Biochemist: A phenylalanine sits on a loop in this site, which belongs to an ATP-grasp domain-containing protein from Hyphomicrobiales.

The target's sequence is: MAQSDFVRYSGGMTQDQDIPNNVKRAVEKVLRDRLGPAGFSGADIRADRDVDGDPILLVDVNYNFVDRPISSKITFGLPTEVRKALISLGESRFPQIRHHFNEQQKIAS

The starting design, a 90-residue minibinder, is: NEEEEEEEEEELEKELDDLDEELKERIEEIEEIAEKDPELAKLLFKFLIEIAEKEFNKLGKKFPGNIILVKQYKKAVVEELKMKMKQVNN

A model of the two together, with the target as the first chain:
Amino acid sequence: MAQSDFVRYSGGMTQDQDIPNNVKRAVEKVLRDRLGPAGFSGADIRADRDVDGDPILLVDVNYNFVDRPISSKITFGLPTEVRKALISLGESRFPQIRHHFNEQQKIAS
Amino acid sequence: NEEEEEEEEEELEKELDDLDEELKERIEEIEEIAEKDPELAKLLFKFLIEIAEKEFNKLGKKFPGNIILVKQYKKAVVEELKMKMKQVNN
Repeated sequence: MAQSDFVRYSGGMTQDQDIPNNVKRAVEKVLRDRLGPAGFSGADIRADRDVDGDPILLVDVNYNFVDRPISSKITFGLPTEVRKALISLGESRFPQIRHHFNEQQKIAS
Repeated sequence: NEEEEEEEEEELEKELDDLDEELKERIEEIEEIAEKDPELAKLLFKFLIEIAEKEFNKLGKKFPGNIILVKQYKKAVVEELKMKMKQVNN
């Protein structure tokens, strides 16, 4: 198994080096499994801090247009499911999820 | 020490799962009301946000070693409830 573990010291750390690829894949898998019916089109995942300065994984979720509101059954509790996957990989940062539905849907009414 | 920390974290996770399930049920009930009475549904979402904040505050006091996690969950839940409230008229 290839490790890219020590390249990061050559120029300082970058945001990409702070999030392992297996963590990104796991988050994307949970999102696709749960949000596929809602039109999930992709996510941007970054290391960041919340307003209190605590470390988080900032997860910006994008959607294809859908013509109905997205059900609570699909979206509610999503941080809990993502966090369970992250813990299994040794990732302790909380996944702060932002949904970008309204920006992708033009205001039709 | 380590056994106590694992037990406390396990208990917190169970409490969070229970709260998620309760909130999901309340959200679904409010969404049904919203189809007939959007103004009432918005008011109920405001009450639900207050209730959720109180429940998370209780969890933070019960599990002070996990206060950061509880605060992060509280923010996530409140944000989702506000999003649902905005969707009431759509």

How do they meet?

Structural biologist: The structures are predicted, and each mutation's effect is inferred from those predictions rather than measured. That phenylalanine is the target's F76, surrounded by binder L23, K24 and I27 from helix 1 and V77 and E80 from helix 3. Acids on helix 1 pair with target R83 and K84, and lysines on helix 3 pair with target D50 and D52.

Biochemist: I'll call the best design so far the template. What does I to L at binder position 68 do?

Structural biologist: The mutant ranks worse. In helix 3, I68 rests against target D54, whereas leucine only grazes it, and binder Q72 loses its hydrogen bond to the backbone of target P55. Moving the side chain's branch point may loosen the fit. The template stays.

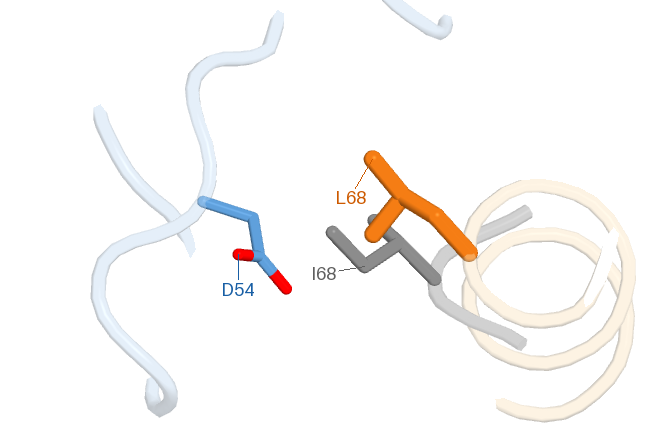
I to L at position 68 beside target D54, with the old side chain gray, the new one orange and the target blue. Throughout, dashed lines are the polar contacts of just the one model drawn; the discussion ignores those that don't recur across predictions.

Biochemist: And I to V at position 27 with Y to R at position 73?

Structural biologist: That pair is predicted to diminish binding and is dropped. Binder I27 touches target F76, and binder Y73 lies against target T80, R83 and F94. The mutant cannot be placed reliably, so repulsion between the new arginine and target R83 is only a guess.

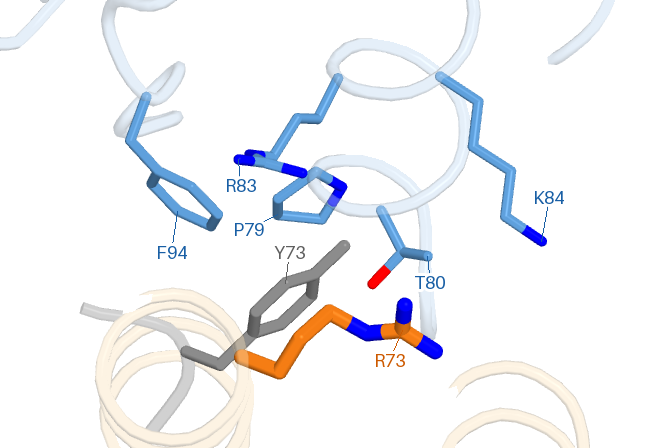
Y to R at position 73, with target T80, R83 and F94.

Biochemist: What about K to Q at position 75 with M to L at position 83?

Structural biologist: It ranks far worse. On helix 3, K75 forms salt bridges with target D50 and D52, while M83 leans on target H99 and F101. Glutamine lacks the charge and leucine has less reach, but with no trustworthy pose I cannot say which matters.

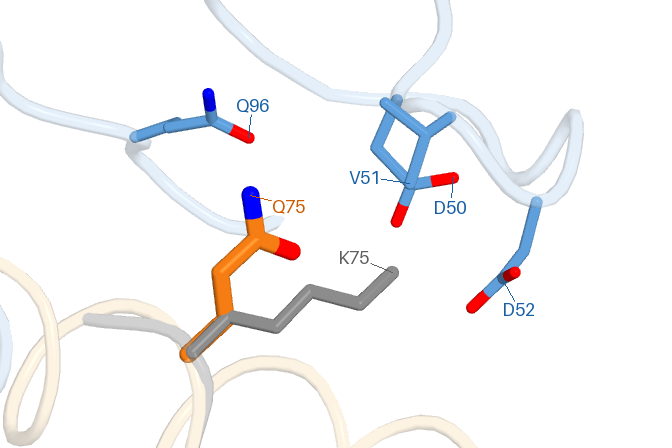
K to Q at position 75, laid onto the template's pose, near target D50 and D52.

Biochemist: A to F at position 76, together with E to V at position 80?

Structural biologist: These are expected to reduce affinity sharply. Binder A76 sits against target F94, and binder E80 hydrogen-bonds to target T75 and the backbone of target F76. No convincing complex emerges for the mutant. A ring may not fit alanine's space, and valine's side chain cannot hydrogen-bond.

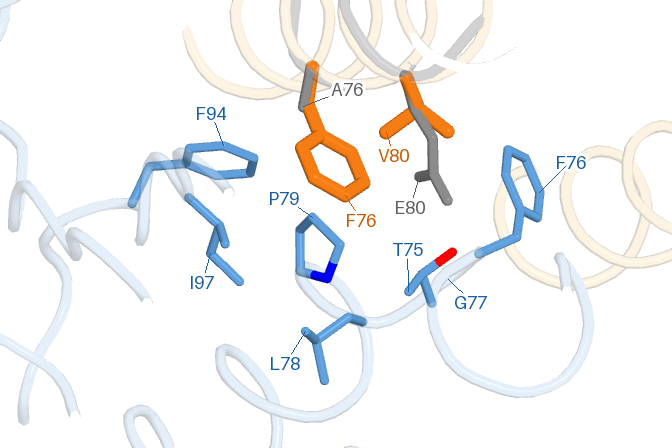
A to F at position 76 and E to V at position 80, laid onto the template's pose, with target T75, F76 and F94.

Biochemist: How about E to L at position 9 and K to R at position 71?

Structural biologist: This mutant ranks better and becomes the template. Binder K71 pairs with target D52, while arginine's broader charged group also reaches target D54. Position 9 goes from no lasting contact to brushing target R83. Arginine seems the likelier contributor, though neither mutation appears alone.

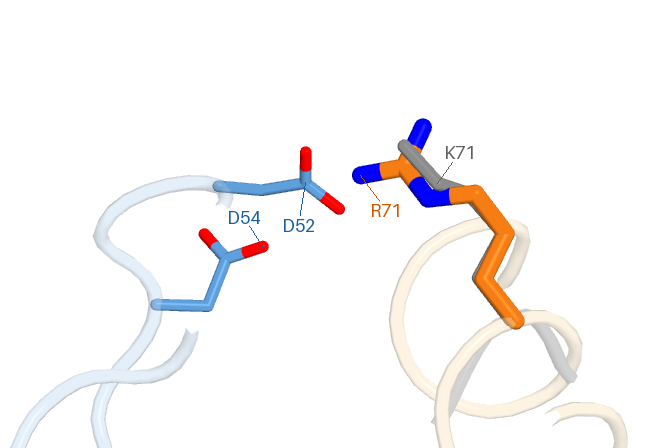
K to R at position 71, with target D52 and D54.

Biochemist: What of E to L at position 13 plus Q to L at position 87?

Structural biologist: They are predicted to be very harmful, so neither is kept. Position 13 trades a salt bridge with target R83 for nonpolar contact with target I87, and binder position 87 moves from target P69 to I107. Binder K24 also comes near target R34, a like charge. The new greasy contacts apparently cannot replace the old ones.

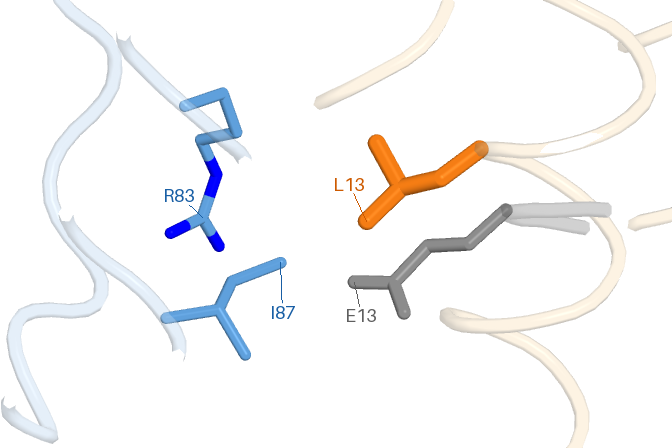
E to L at position 13, with target R83 and I87.

Biochemist: And I to L at position 68 on this template?

Structural biologist: It is expected to reduce affinity here too. This time both side chains contact target D54, so the contacts don't explain the difference.

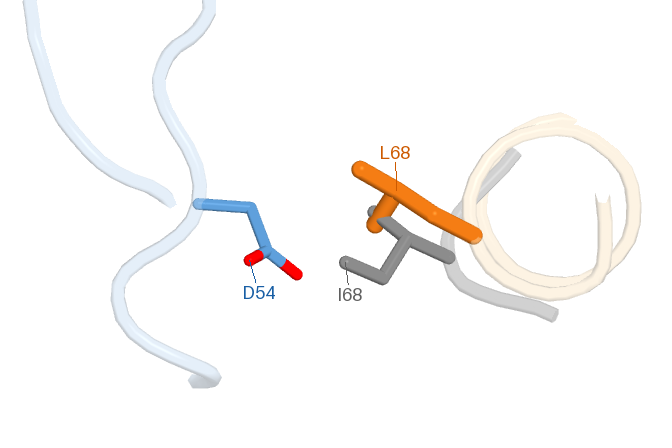
I to L at position 68, next to target D54.

Biochemist: Suppose we combine D to N at position 17, K to M at position 75 and M to L at position 83?

Structural biologist: That is predicted to diminish binding greatly. The binder adopts a different pose, where position 17 gives up its salt bridge with target K84 and merely skims target F76. Position 75, which only brushes target V51 in this template, has no stable partner, and position 83 leaves target H99 and F101. Any of these losses could contribute.

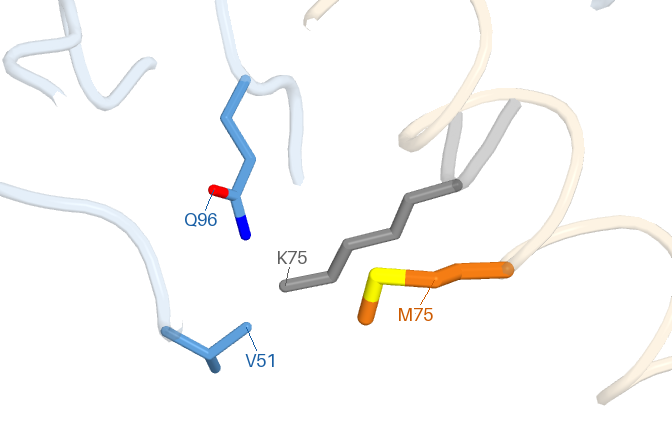
K to M at position 75, with target V51 and Q96.

Biochemist: What about I to G at position 27, I to T at position 68 and M to F at position 83?

Structural biologist: Together they are predicted to boost binding, and all enter the template. Binder F83 keeps methionine's partners, target H99 and F101, and adds target I70, a patch that plausibly suits an aromatic ring. Binder T68 still meets target D54. Glycine gives up target F76 and lightly touches target S72, perhaps letting helix 1 settle closer: binder D20 now reaches target G77, and binder E31 bonds to the backbone of S72. Binder K24 nears target R34 again, so that approach seems tolerable. No single mutation can take the credit.

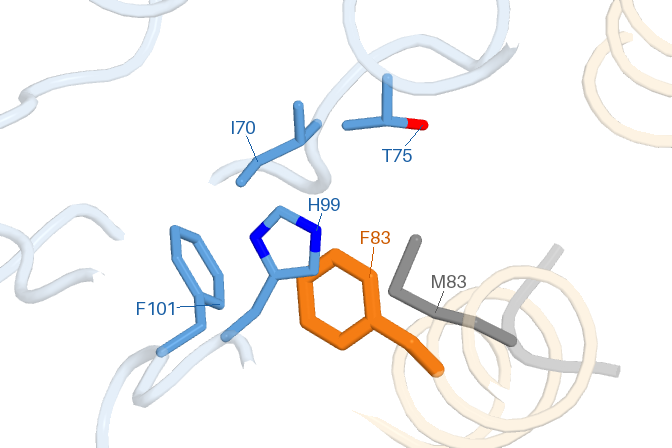
M to F at position 83, among target I70, T75, H99 and F101.

Biochemist: And E to M at position 28?

Structural biologist: The mutant ranks far worse. Binder E28 lies along target K73; methionine touches both K73 and target F76, and the pose shifts. Despite some new contacts, binder L23 leaves F76, and binder D20 and E31 lose their links to target G77 and the S72 backbone. Methionine may draw helix 1 out of position, and it removes a negative charge beside a lysine.

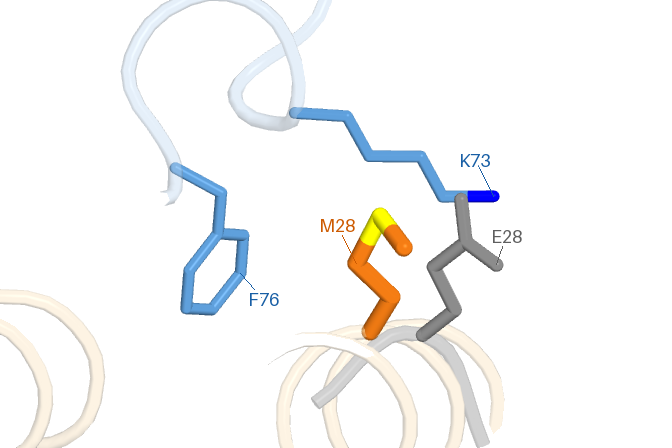
E to M at position 28, with the old binder laid onto the new pose, beside target K73 and F76.

Biochemist: R to E at position 71 with K to M at position 75?

Structural biologist: A large reduction in affinity is expected. In this template, binder R71 only grazes target D52, while binder K75 pairs with target D50 and D52. The mutant has no dependable pose, probably because it strips away positive charge and sets an acid against an acidic patch.

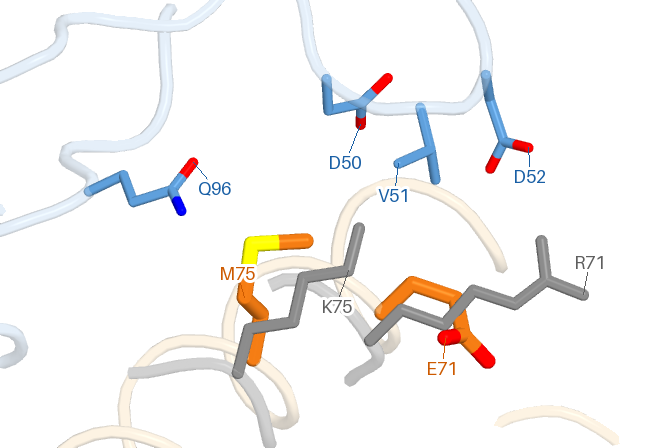
R to E at position 71 and K to M at position 75, with target D50, V51 and D52.

Biochemist: What does E to D at position 31 do?

Structural biologist: It is expected to enhance affinity and is carried forward. Aspartate loses contact with target S71 but keeps the hydrogen bonds to the side chain and backbone of target S72. The backbone of binder G27 now bonds to S72 too, and F45 on binder helix 2 reaches target F76. The shorter acid seems to bring the surfaces closer.

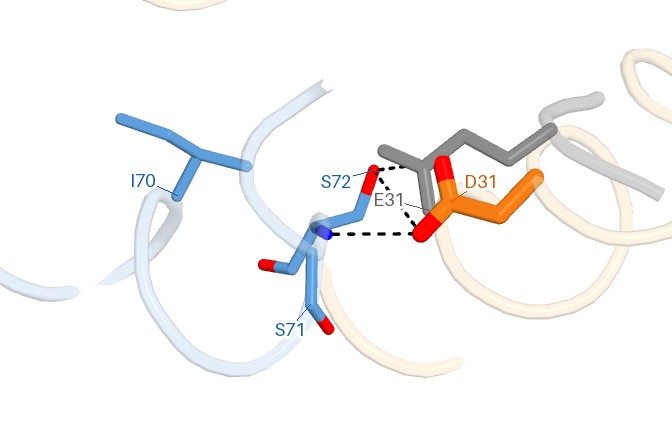
E to D at position 31, with target I70, S71 and S72.

Biochemist: And L to V at position 81?

Structural biologist: It is predicted to be harmless but no gain, so leucine stays. Either side chain touches target F76. Nearby changes may cancel out: binder L48 replaces L23 against F76, binder E80 shifts from target T75 toward P79 and H99, and binder Y73 loses its hydrogen bond to target T80.

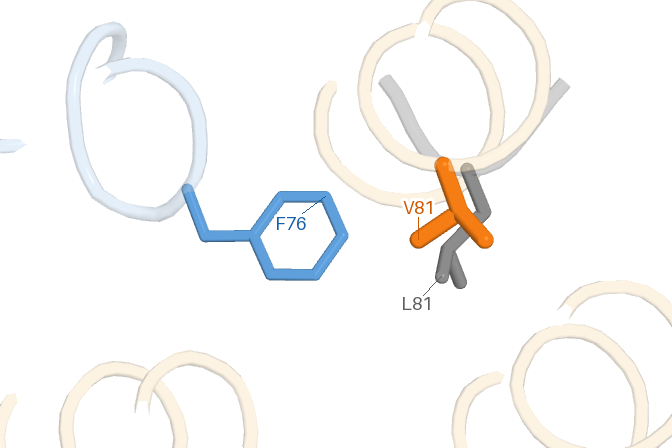
L to V at position 81, beside target F76.

Biochemist: How do D to S at position 31, Y to M at position 73 and E to H at position 80 fare?

Structural biologist: They rank far worse, with no reliable placement on the target. Binder D31, Y73 and E80 hydrogen-bond to target S72, T80 and H99, respectively. Disturbing them all at once may be too much, but their shares can't be separated.

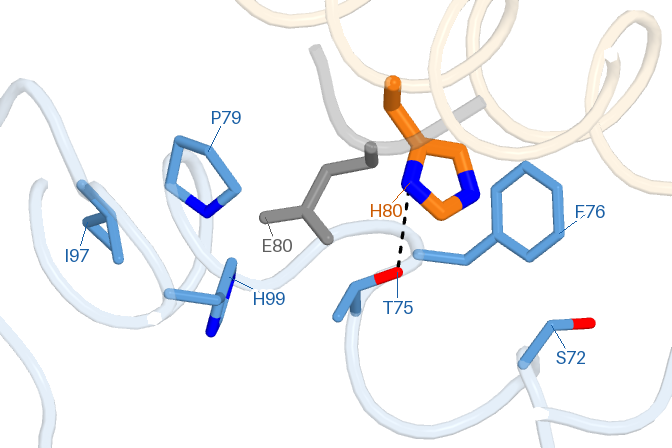
E to H at position 80, with target T75, F76 and H99.

Biochemist: What about E to N at position 13, G to N at position 65 and Y to Q at position 73?

Structural biologist: That ranks about the same, and the template stands. Binder N13 hydrogen-bonds to target R83 in place of the salt bridge, and loop position 65 makes no lasting contact either way. Binder Q73 loses contact with R83 but still bonds to target T80 and touches target F94, so the ring appears dispensable.

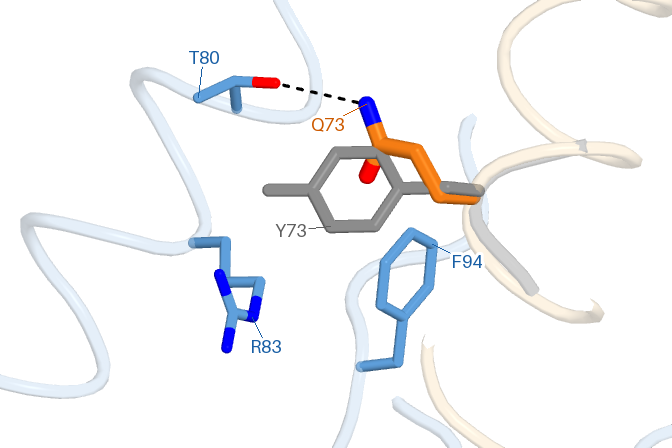
Y to Q at position 73, with target T80, R83 and F94.

Biochemist: And E to N at position 13 alone?

Structural biologist: Predicted binding is essentially unchanged, and glutamate stays. A hydrogen bond to target R83 again replaces the salt bridge, suggesting that a neutral polar partner is enough.

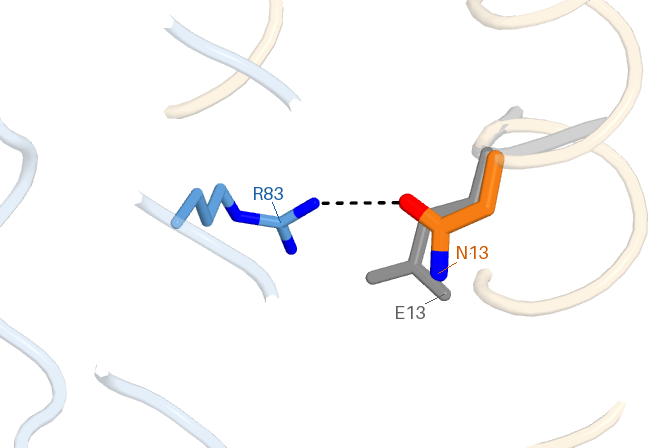
E to N at position 13, beside target R83.

Biochemist: K to E at position 62, N to F at position 66 and E to T at position 80?

Structural biologist: The set is predicted to be neutral and isn't adopted. Positions 62, in helix 2, and 66, in a loop, have no consistent target partner before or after. Binder T80 stays against target T75 and F76 without glutamate's bond to target H99. Binder F45, Y73 and K84 also lose interactions, apparently at little net cost.

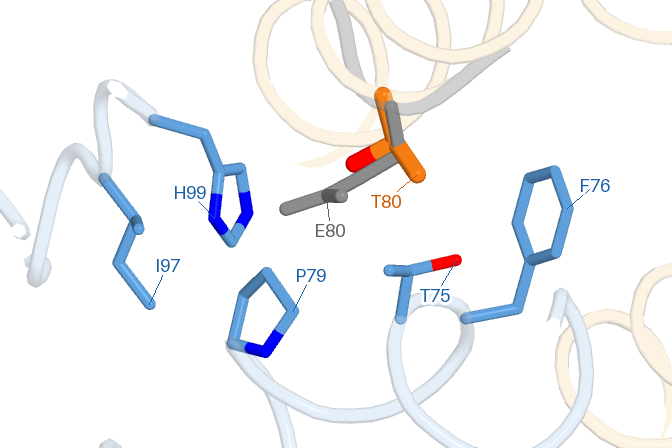
E to T at position 80, with target T75, F76 and H99.

Biochemist: Which design is best overall?

Structural biologist: The one carrying L9, G27, D31, T68, R71 and F83. It ranks far better than the start, and its interface is predicted with confidence.

Its sequence is: NEEEEEEELEELEKELDDLDEELKERGEEIDEIAEKDPELAKLLFKFLIEIAEKEFNKLGKKFPGNITLVRQYKKAVVEELKFKMKQVNN

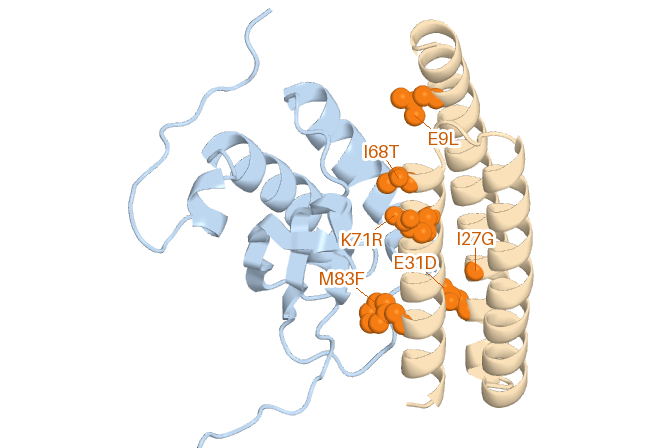
The final complex, with the target pale blue, the binder pale orange and side chains that differ from the start as orange spheres.

Biochemist: So what does this target want from a binder?

Structural biologist: The predictions favor a largely nonpolar cradle for target F76, including binder L23, F45 and L81, and a short acid at position 31 for target S72. They favor positive side chains at 71 and 75 facing target D50, D52 and D54. An aromatic ring at 83 against target I70, H99 and F101 is favored as part of a set with glycine at 27 and threonine at 68. Positions 13, 73 and 80 tolerate certain polar substitutes: asparagine, glutamine and threonine, respectively.

They disfavor leucine at 68 and methionine at 28. With less certainty, since these come only in combinations, they also argue against removing the charge at 75, an acid at 71, arginine at 73, bulk at 76, and leucine at 13, 83 or 87.